Biochemist: Let's start from the two chains, each numbered sequentially. The target is the molybdopterin synthase sulfur carrier subunit from a Gammaproteobacteria bacterium.
Target sequence: MSDSINIKIQYFAALREITGCACEALSVQIDSTPETVYQTLKGHYNLPNQKRLKVAINDSFCSWENILNNNDTIVFIPPVTGG
Starting binder, a 94-residue minibinder: SIEQEFQTALADVMDEFLAAIAAQISAVENEGQSARRAKRNMRRAYRRAIRKVKAARARFLRRYGIDFKPLAESFGRLVKLLVDHYGQYIEDNQ

Predicted complex (target, then binder):
């Protein structure tokens, strides 16, 4: 029971088009990171490689390896420039 | 749900904002626009996004009796983070 946390994910631009939604709630394992969450989502959606994205937690940019906390909101920020 | 509708309204605002940012970056990189003008236009896009979020918050409160103040404020902080980030990107890459 206490081995999981609840998070929210906000999608916009290309990611919103791919997922078909603006937001999603997930239950993930304790010690999950934006990277592990993104890899899980790639199992459900045809998401792009994370190399070109930035990630924010609760309105601050963060490392892809940051440990998530219960009720965190994750935003994956797609590129706004060409490759 | 009504919250999902509000999140959709926020996503619409963000998509428009990011499109405006991308246009300014392209103008600097490909069309000779100055970084100073691009940053000014990005700040204008930021202000427009904030106005739209406030309008959406007011609309949902009026229509459904639900005040999405926490979500609207969190969204506003995210847009601020992004406008500052891309403003710095333009300056650093001039």
């Amino acid at each position: 029971m206490s081995d999981s946390i609840n998070i929210k994910i906000q999608y916009f631009a290309a990611l919103r088009e791919i997922t078909g939604c603006a937001c999603e709630a997930l239950s993930v394992q304790i010690d999950s990171t934006p990277e592990t969450v993104y890899q899980t989502l790639k199992g459900h959606y045809n998401l792009p490689n994370q190399k070109r994205l930035k990630v924010a937690i609760n309105d601050s940019f963060c490392s892809w390896e940051n440990i998530l906390n219960n009720n965190d909101t994750i935003v994956f920020i797609p590129p706004v420039t060409g490759g | 749900s009504i919250e999902q509708e509000f999140q959709t309204a926020l996503a619409d605002v963000m998509d428009e904002f990011l499109a405006a940012i991308a246009a300014q970056i392209s103008a600097v990189e490909n069309e000779g626009q100055s970084a100073r003008r691009a940053k000014r236009n990005m700040r204008r896009a930021y202000r427009r996004a904030i106005r739209k979020v406030k309008a959406a918050r007011a609309r949902f409160l009026r229509r459904y009796g639900i005040d999405f103040k926490p979500l609207a404020e969190s969204f506003g902080r995210l847009v601020k983070l992004l406008v500052d980030h891309y403003g710095q990107y333009i300056e650093d890459n001039q």
Where does the binder sit?

Structural biologist: Its helices 1 and 3 lie against one face of the target. Much of that face is greasy: target Phe12, Phe61, Val75, Ile77 and Val80. Around it are charged residues: target Lys8, Arg16 and Lys54 are positive, and target Asp59 is negative. In helix 1, binder Glu3 pairs with target Lys8, while binder Asp12 and Asp15 pair with target Arg16. In helix 3, binder Arg77 pairs with target Asp59, and binder Leu81 and Leu82 cover target Phe61. All structures and effects here come from computation on modelled interfaces, not from experiment, so whether any version really binds is unknown.

Biochemist: With the starting design as the reference, take Q4N, near the start of helix 1. What happens?

Structural biologist: This replacement is predicted to leave the complex about as stable as before, so the reference stays. Gln4 has no steady contact with the target, and Asn4 only grazes target Cys23. Swapping one polar amide for a shorter one at the edge probably changes little.

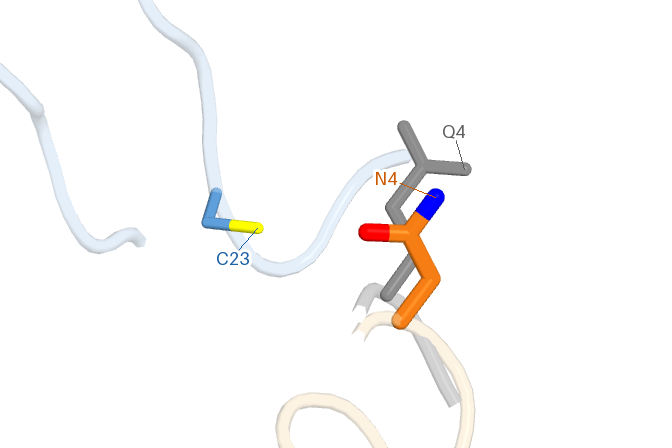
Close-up of Q4N, with the old side chain in gray, the new one in orange and target Cys23 in blue. In every panel, a dashed line is a polar contact in that particular model; the description keeps to bonds found in a majority of the models.

Biochemist: Next is a four-part mutant, I2L/R63D/F75M/H85E, with changes in all three helices.

Structural biologist: Together, these replacements are predicted to stabilize the complex, and all four are carried into the new reference. Positions 2 and 63 touch nothing on the target before or after. Met75 gains packing against target Phe12, which Phe75 lacked. His85 already lies against target Lys54 and Phe61; Glu85 keeps both contacts and adds a salt bridge with target Lys54. A negative side chain plausibly suits that lysine, but the four changes came together, so none can be given the credit.

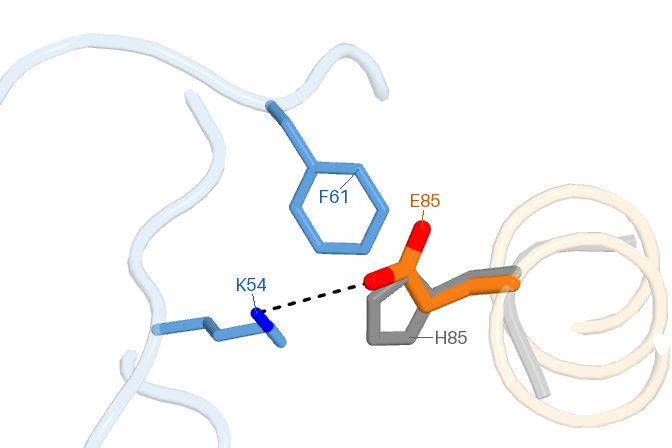
Close-up of H85E, with target Lys54 and Phe61 drawn.

Biochemist: On that new reference, consider A11L, in the middle of helix 1.

Structural biologist: It is expected to hurt badly, and the reference keeps Ala11. The alanine sits against target Phe12 and Arg16. Leu11 still touches target Phe12 and reaches target Ala22, but its contact with target Arg16 goes, and binder Met75 loses its hold on target Phe12. The likely reason is size: leucine seems too bulky for this spot.

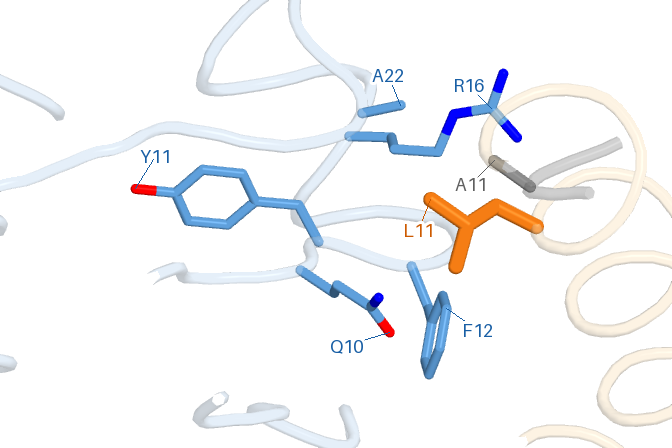
Close-up of A11L, with target Gln10, Tyr11, Phe12, Arg16 and Ala22 drawn.

Biochemist: One turn further along helix 1, what about M14L?

Structural biologist: A large destabilization is predicted, so Met14 remains. Both side chains pack against target Phe12, but in the mutant binder Leu18 no longer reaches target Val80. Methionine is longer and unbranched, which may let it fill the space differently, though the contacts only partly explain so big a loss.

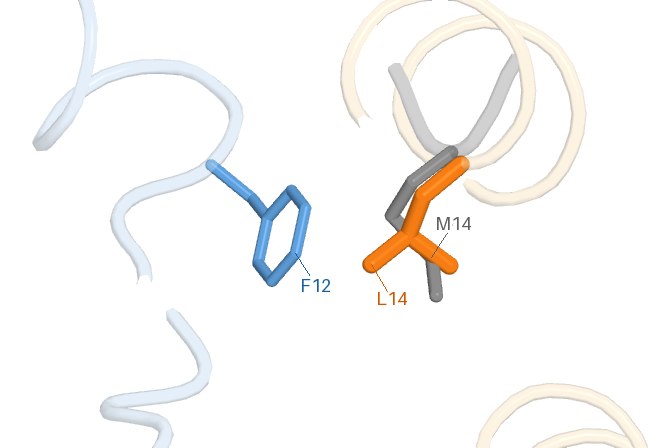
Close-up of M14L, with target Phe12 drawn.

Biochemist: Over to helix 3, and an aromatic: L81Y?

Structural biologist: No real change is expected, and the reference keeps Leu81. The leucine lies against target Ser60 and Phe61; Tyr81 holds on to Phe61 only. Binder Glu85 stops packing on target Lys54 and Phe61, although its salt bridge with Lys54 survives. Binder Leu78 trades target Phe12 for Asp59, binder Leu18 gains target Ile77, and binder Ser74 now packs on target Asp59. These gains and losses may roughly cancel.

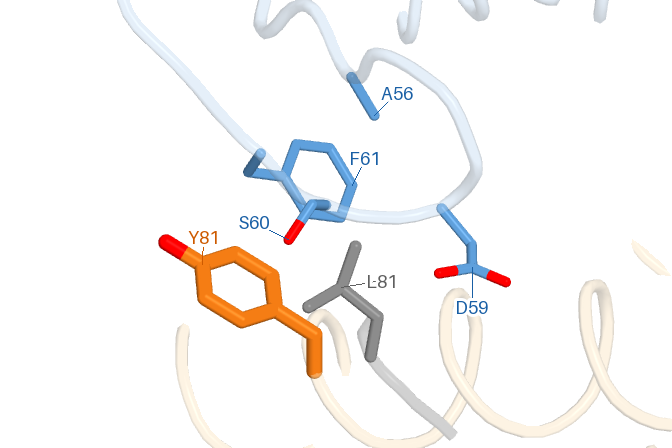
Close-up of L81Y, with target Ala56, Asp59, Ser60 and Phe61 drawn.

Biochemist: And the same position without the hydroxyl, L81F?

Structural biologist: This one is predicted to destabilize the complex, so Leu81 stays. Phe81 itself keeps both of leucine's contacts, target Ser60 and Phe61. The damage shows up next door: binder Glu85 loses its packing on target Lys54 and its salt bridge with it, and binder Leu78 again swaps target Phe12 for Asp59. The lost charge pair, which the tyrosine mutant retained, may account for the difference.

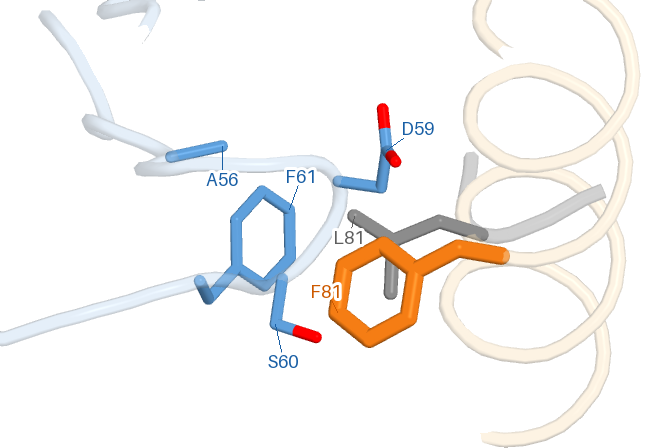
Close-up of L81F, with target Ala56, Asp59, Ser60 and Phe61 drawn.

Biochemist: Return to position 11 with a smaller branched residue, A11V.

Structural biologist: The complex is predicted to be much less stable, and Ala11 is kept. Curiously, Val11 retains the alanine's contacts with target Phe12 and Arg16 and adds target Ala22, so the contact list alone doesn't explain the loss. Like leucine, valine is bigger than alanine, which again suggests a tight fit here.

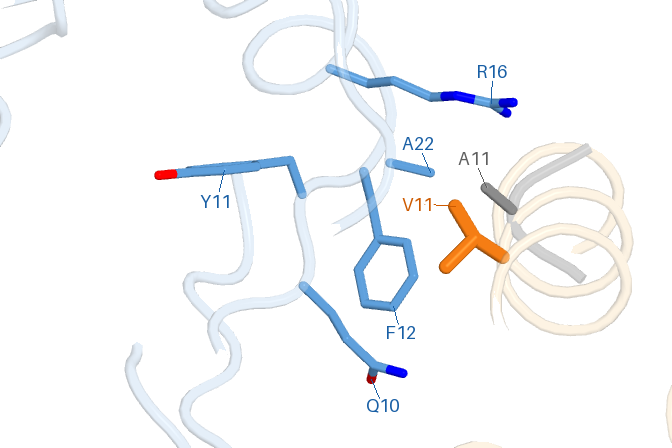
Close-up of A11V, with target Gln10, Tyr11, Phe12, Arg16 and Ala22 drawn.

Biochemist: Now E85D, which shortens the acid in helix 3.

Structural biologist: The predicted effect is negligible, and the reference holds on to Glu85. Asp85 still forms the salt bridge with target Lys54 and still rests on target Phe61, giving up only some packing along the lysine. The preserved negative charge is probably what matters.

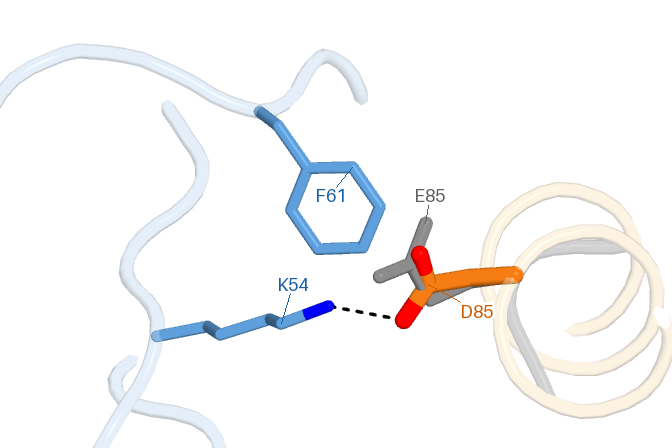
Close-up of E85D, with target Lys54 and Phe61 drawn.

Biochemist: In helix 1, try T8N.

Structural biologist: That replacement is expected to help, and Asn8 joins the reference. Thr8 makes only slight contact with target Arg16 and Ala22, whereas Asn8 forms a hydrogen bond to Arg16. A polar amide is a reasonable partner for an arginine, and this change was made alone, so the predicted gain belongs to it.

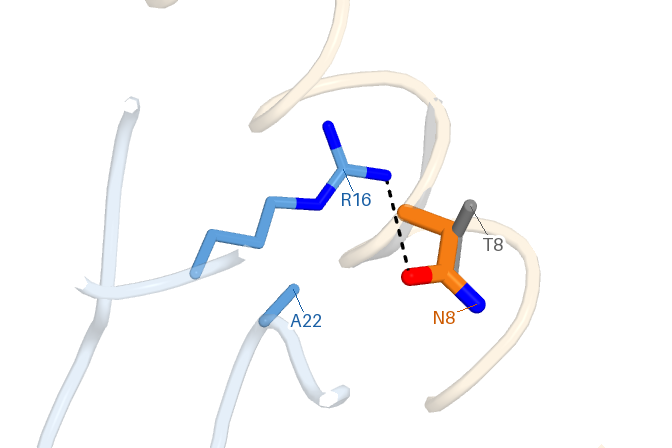
Close-up of T8N, with target Arg16 and Ala22 drawn.

Biochemist: Four replacements along helix 1 come next: E3D/Q7V/D15N/L18I.

Structural biologist: As a set they are predicted to destabilize the complex strongly, and none is kept. Asp3 loses the salt bridge that Glu3 makes with target Lys8. Val7 still packs on target Cys23. Asn15 keeps the hydrogen bond to the backbone of target Ala13 but not the salt bridge with target Arg16, and binder Asn8 loses its hydrogen bond to that arginine. Ile18 leaves target Val80 for Phe12, Ala13 and Pro78. Losing charge pairs probably contributes, but the set can't be separated into individual effects.

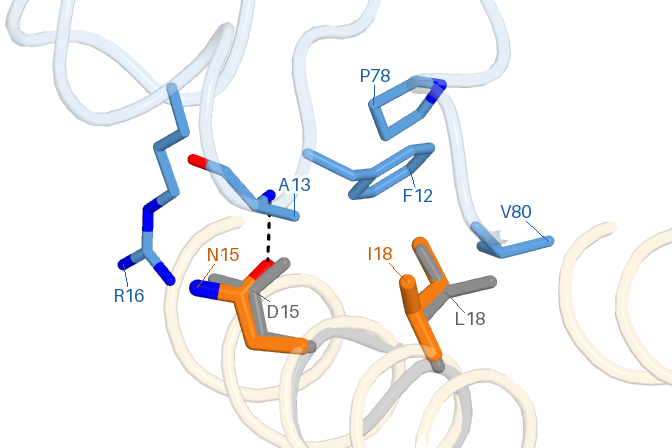
Close-up of L18I and D15N, with target Phe12, Ala13, Arg16, Pro78 and Val80 drawn.

Biochemist: What about another set spanning helices 1 and 3, E3R/I25V/R77E/L78A?

Structural biologist: Much worse again, by prediction, and the reference is unchanged. The model of this mutant is too uncertain for its new contacts to be read. In the reference, Glu3 pairs with target Lys8, Arg77 pairs with target Asp59, Leu78 covers target Phe12 and Val75, and Ile25 lightly touches the target's tail. E3R and R77E each put like charge where there was a pair, a plausible cause, though the shares of the four are unknown.

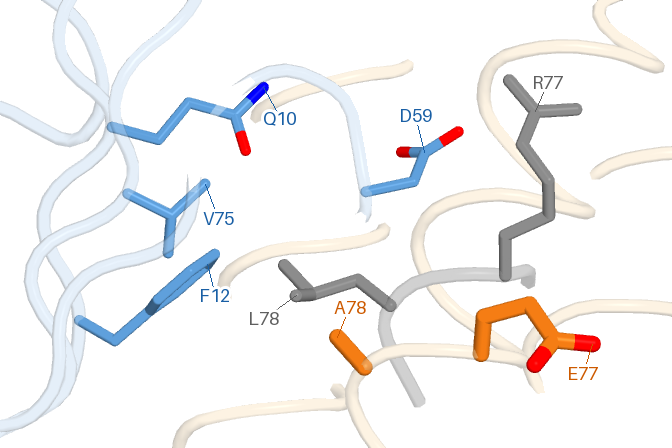
Close-up of L78A and R77E, with target Gln10, Phe12, Asp59 and Val75 drawn.

Biochemist: K54R, in the binder's helix 2?

Structural biologist: It is predicted to be neutral, and Lys54 stays. This is the binder's own Lys54, not the target's, and neither it nor Arg54 has a steady contact across the interface. With the charge also unchanged, little effect is unsurprising.

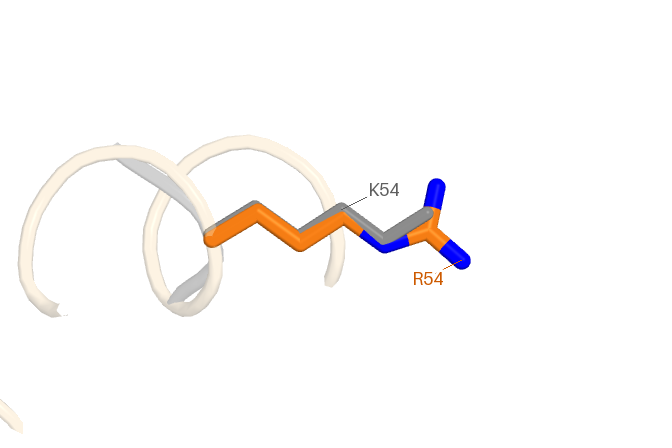
Close-up of K54R, with no target residue close enough to be drawn.

Biochemist: Then S74D, at the start of the helix 3 contact surface.

Structural biologist: The mutant is predicted to be less stable, so Ser74 is retained. The serine hydrogen-bonds to target Asp59. Asp74 instead brings a second negative charge close to that aspartate, and repulsion is the likely reason.

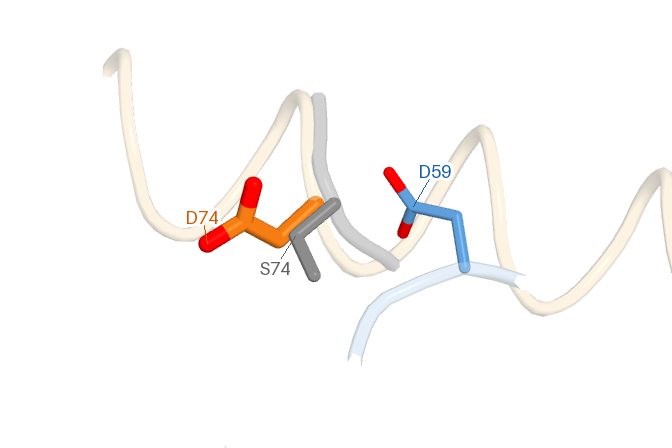
Close-up of S74D, with target Asp59 drawn.

Biochemist: Q33M, in a loop?

Structural biologist: No meaningful shift is expected, and Gln33 remains. Neither side chain has a steady contact with the target, which fits the flat result.

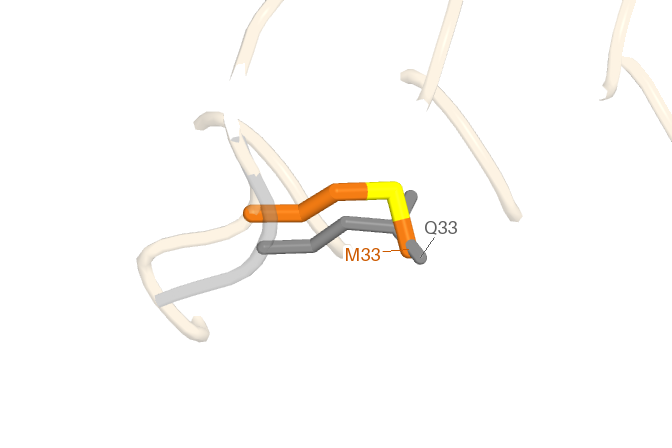
Close-up of Q33M, with no target residue close enough to be drawn.

Biochemist: Consider Q4R/A22S/R57L/D92E together.

Structural biologist: The combination is predicted to come out level with the reference, which is left as it was. Positions 4, 57 and 92 have no steady target contacts before or after. Binder Ala22 packs on target Val80, and Ser22 only skims it. A slightly polar side chain may suit that greasy neighbor less, but any cost is not visible in the combined result.

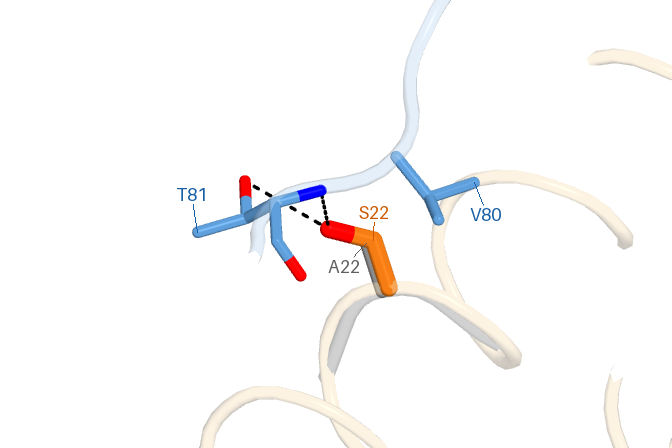
Close-up of A22S, with target Val80 and Thr81 drawn.

Biochemist: R77G removes a whole side chain from helix 3. How does it fare?

Structural biologist: It is expected to hurt, and Arg77 stays. The arginine packs on target Asp59 and forms a salt bridge with it; Gly77 scarcely meets it. Binder Ser74 and Asn8 also lose their hydrogen bonds, to target Asp59 and Arg16 respectively, while binder Gln7 gains one to target Gln10. Loss of the positive charge opposite Asp59 is the simplest explanation.

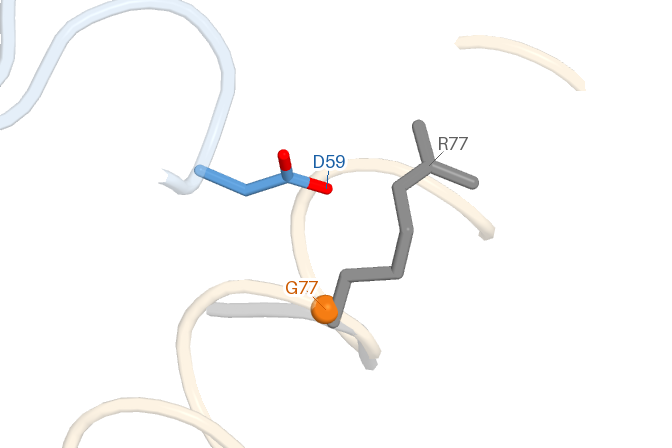
Close-up of R77G, with target Asp59 drawn.

Biochemist: And a broader helix 3 set, R77Q/L82V/E85N/Y86N?

Structural biologist: This mutant is predicted to destabilize the complex, and all four replacements are dropped. Gln77 still packs on target Asp59 but has no salt bridge. Val82 gives up target Phe61 and just brushes Ile77. Asn85 keeps Phe61 but loses its charge pair with target Lys54. Asn86 meets target Val80 only weakly, though binder Ile21 now packs there. Less charge pairing and less greasy cover probably both count, in unknown proportion.

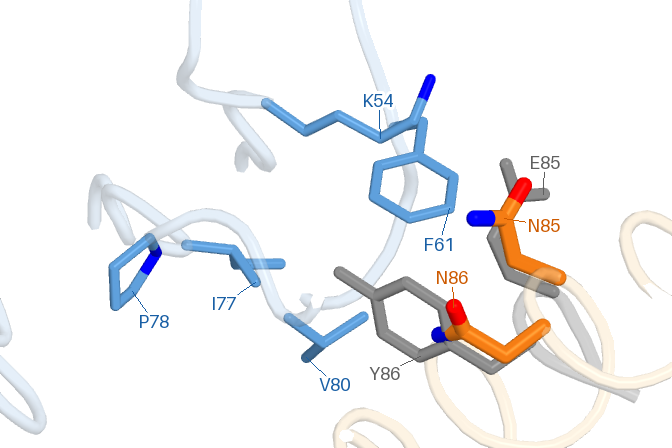
Close-up of E85N and Y86N, with target Lys54, Phe61, Ile77, Pro78 and Val80 drawn.

Biochemist: What of E29D, toward the end of helix 1?

Structural biologist: The prediction is essentially no change, so Glu29 is kept. It only grazes target Gly82, and Asp29 has no steady contact. The charge is the same and there was little contact to lose.

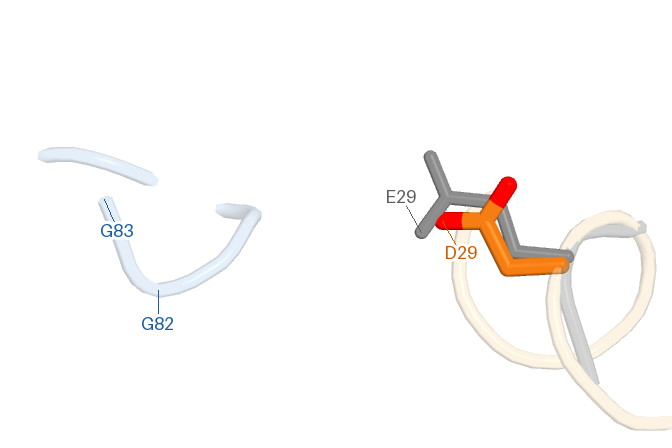
Close-up of E29D, with target Gly82 and Gly83 drawn.

Biochemist: Which design is the overall best, then?

Structural biologist: The reference carrying I2L/R63D/F75M/H85E plus T8N, which is predicted to be more stable in complex than the starting design.
Best design: SLEQEFQNALADVMDEFLAAIAAQISAVENEGQSARRAKRNMRRAYRRAIRKVKAARARFLRDYGIDFKPLAESMGRLVKLLVDEYGQYIEDNQ

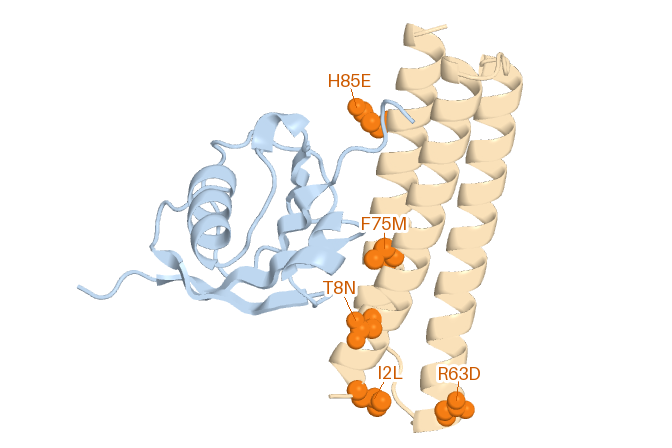
The whole final complex, with the target in pale blue, the binder in pale orange, and the side chains that differ from the start as orange spheres.

Biochemist: What does this target want from a binder?

Structural biologist: The predictions favor matching its charges around a well-packed greasy center. Opposite target Arg16, they favor Asn8 over threonine, alongside the acids Asp12 and Asp15. Glu3 faces target Lys8, but its replacements were tried only in sets, as was D15N, and Asp12 was never varied. At position 85, an acid suits target Lys54, and glutamate and aspartate do about equally well. Near target Asp59, Arg77 is favored over glycine, and Ser74 over aspartate, so avoid adding negative charge there.

For the greasy center, keep position 11 small, since both leucine and valine are predicted to cost a lot. Met14 is clearly preferred to leucine against target Phe12. Leu81 suits target Phe61; tyrosine is tolerated, phenylalanine is not favored. Leu18, Leu78, Leu82 and Tyr86 also cover greasy target residues, but they were changed only in sets, so their individual worth is uncertain, as is that of Met75. Replacements away from the target, such as those at binder positions 33 and 54, are predicted to matter little.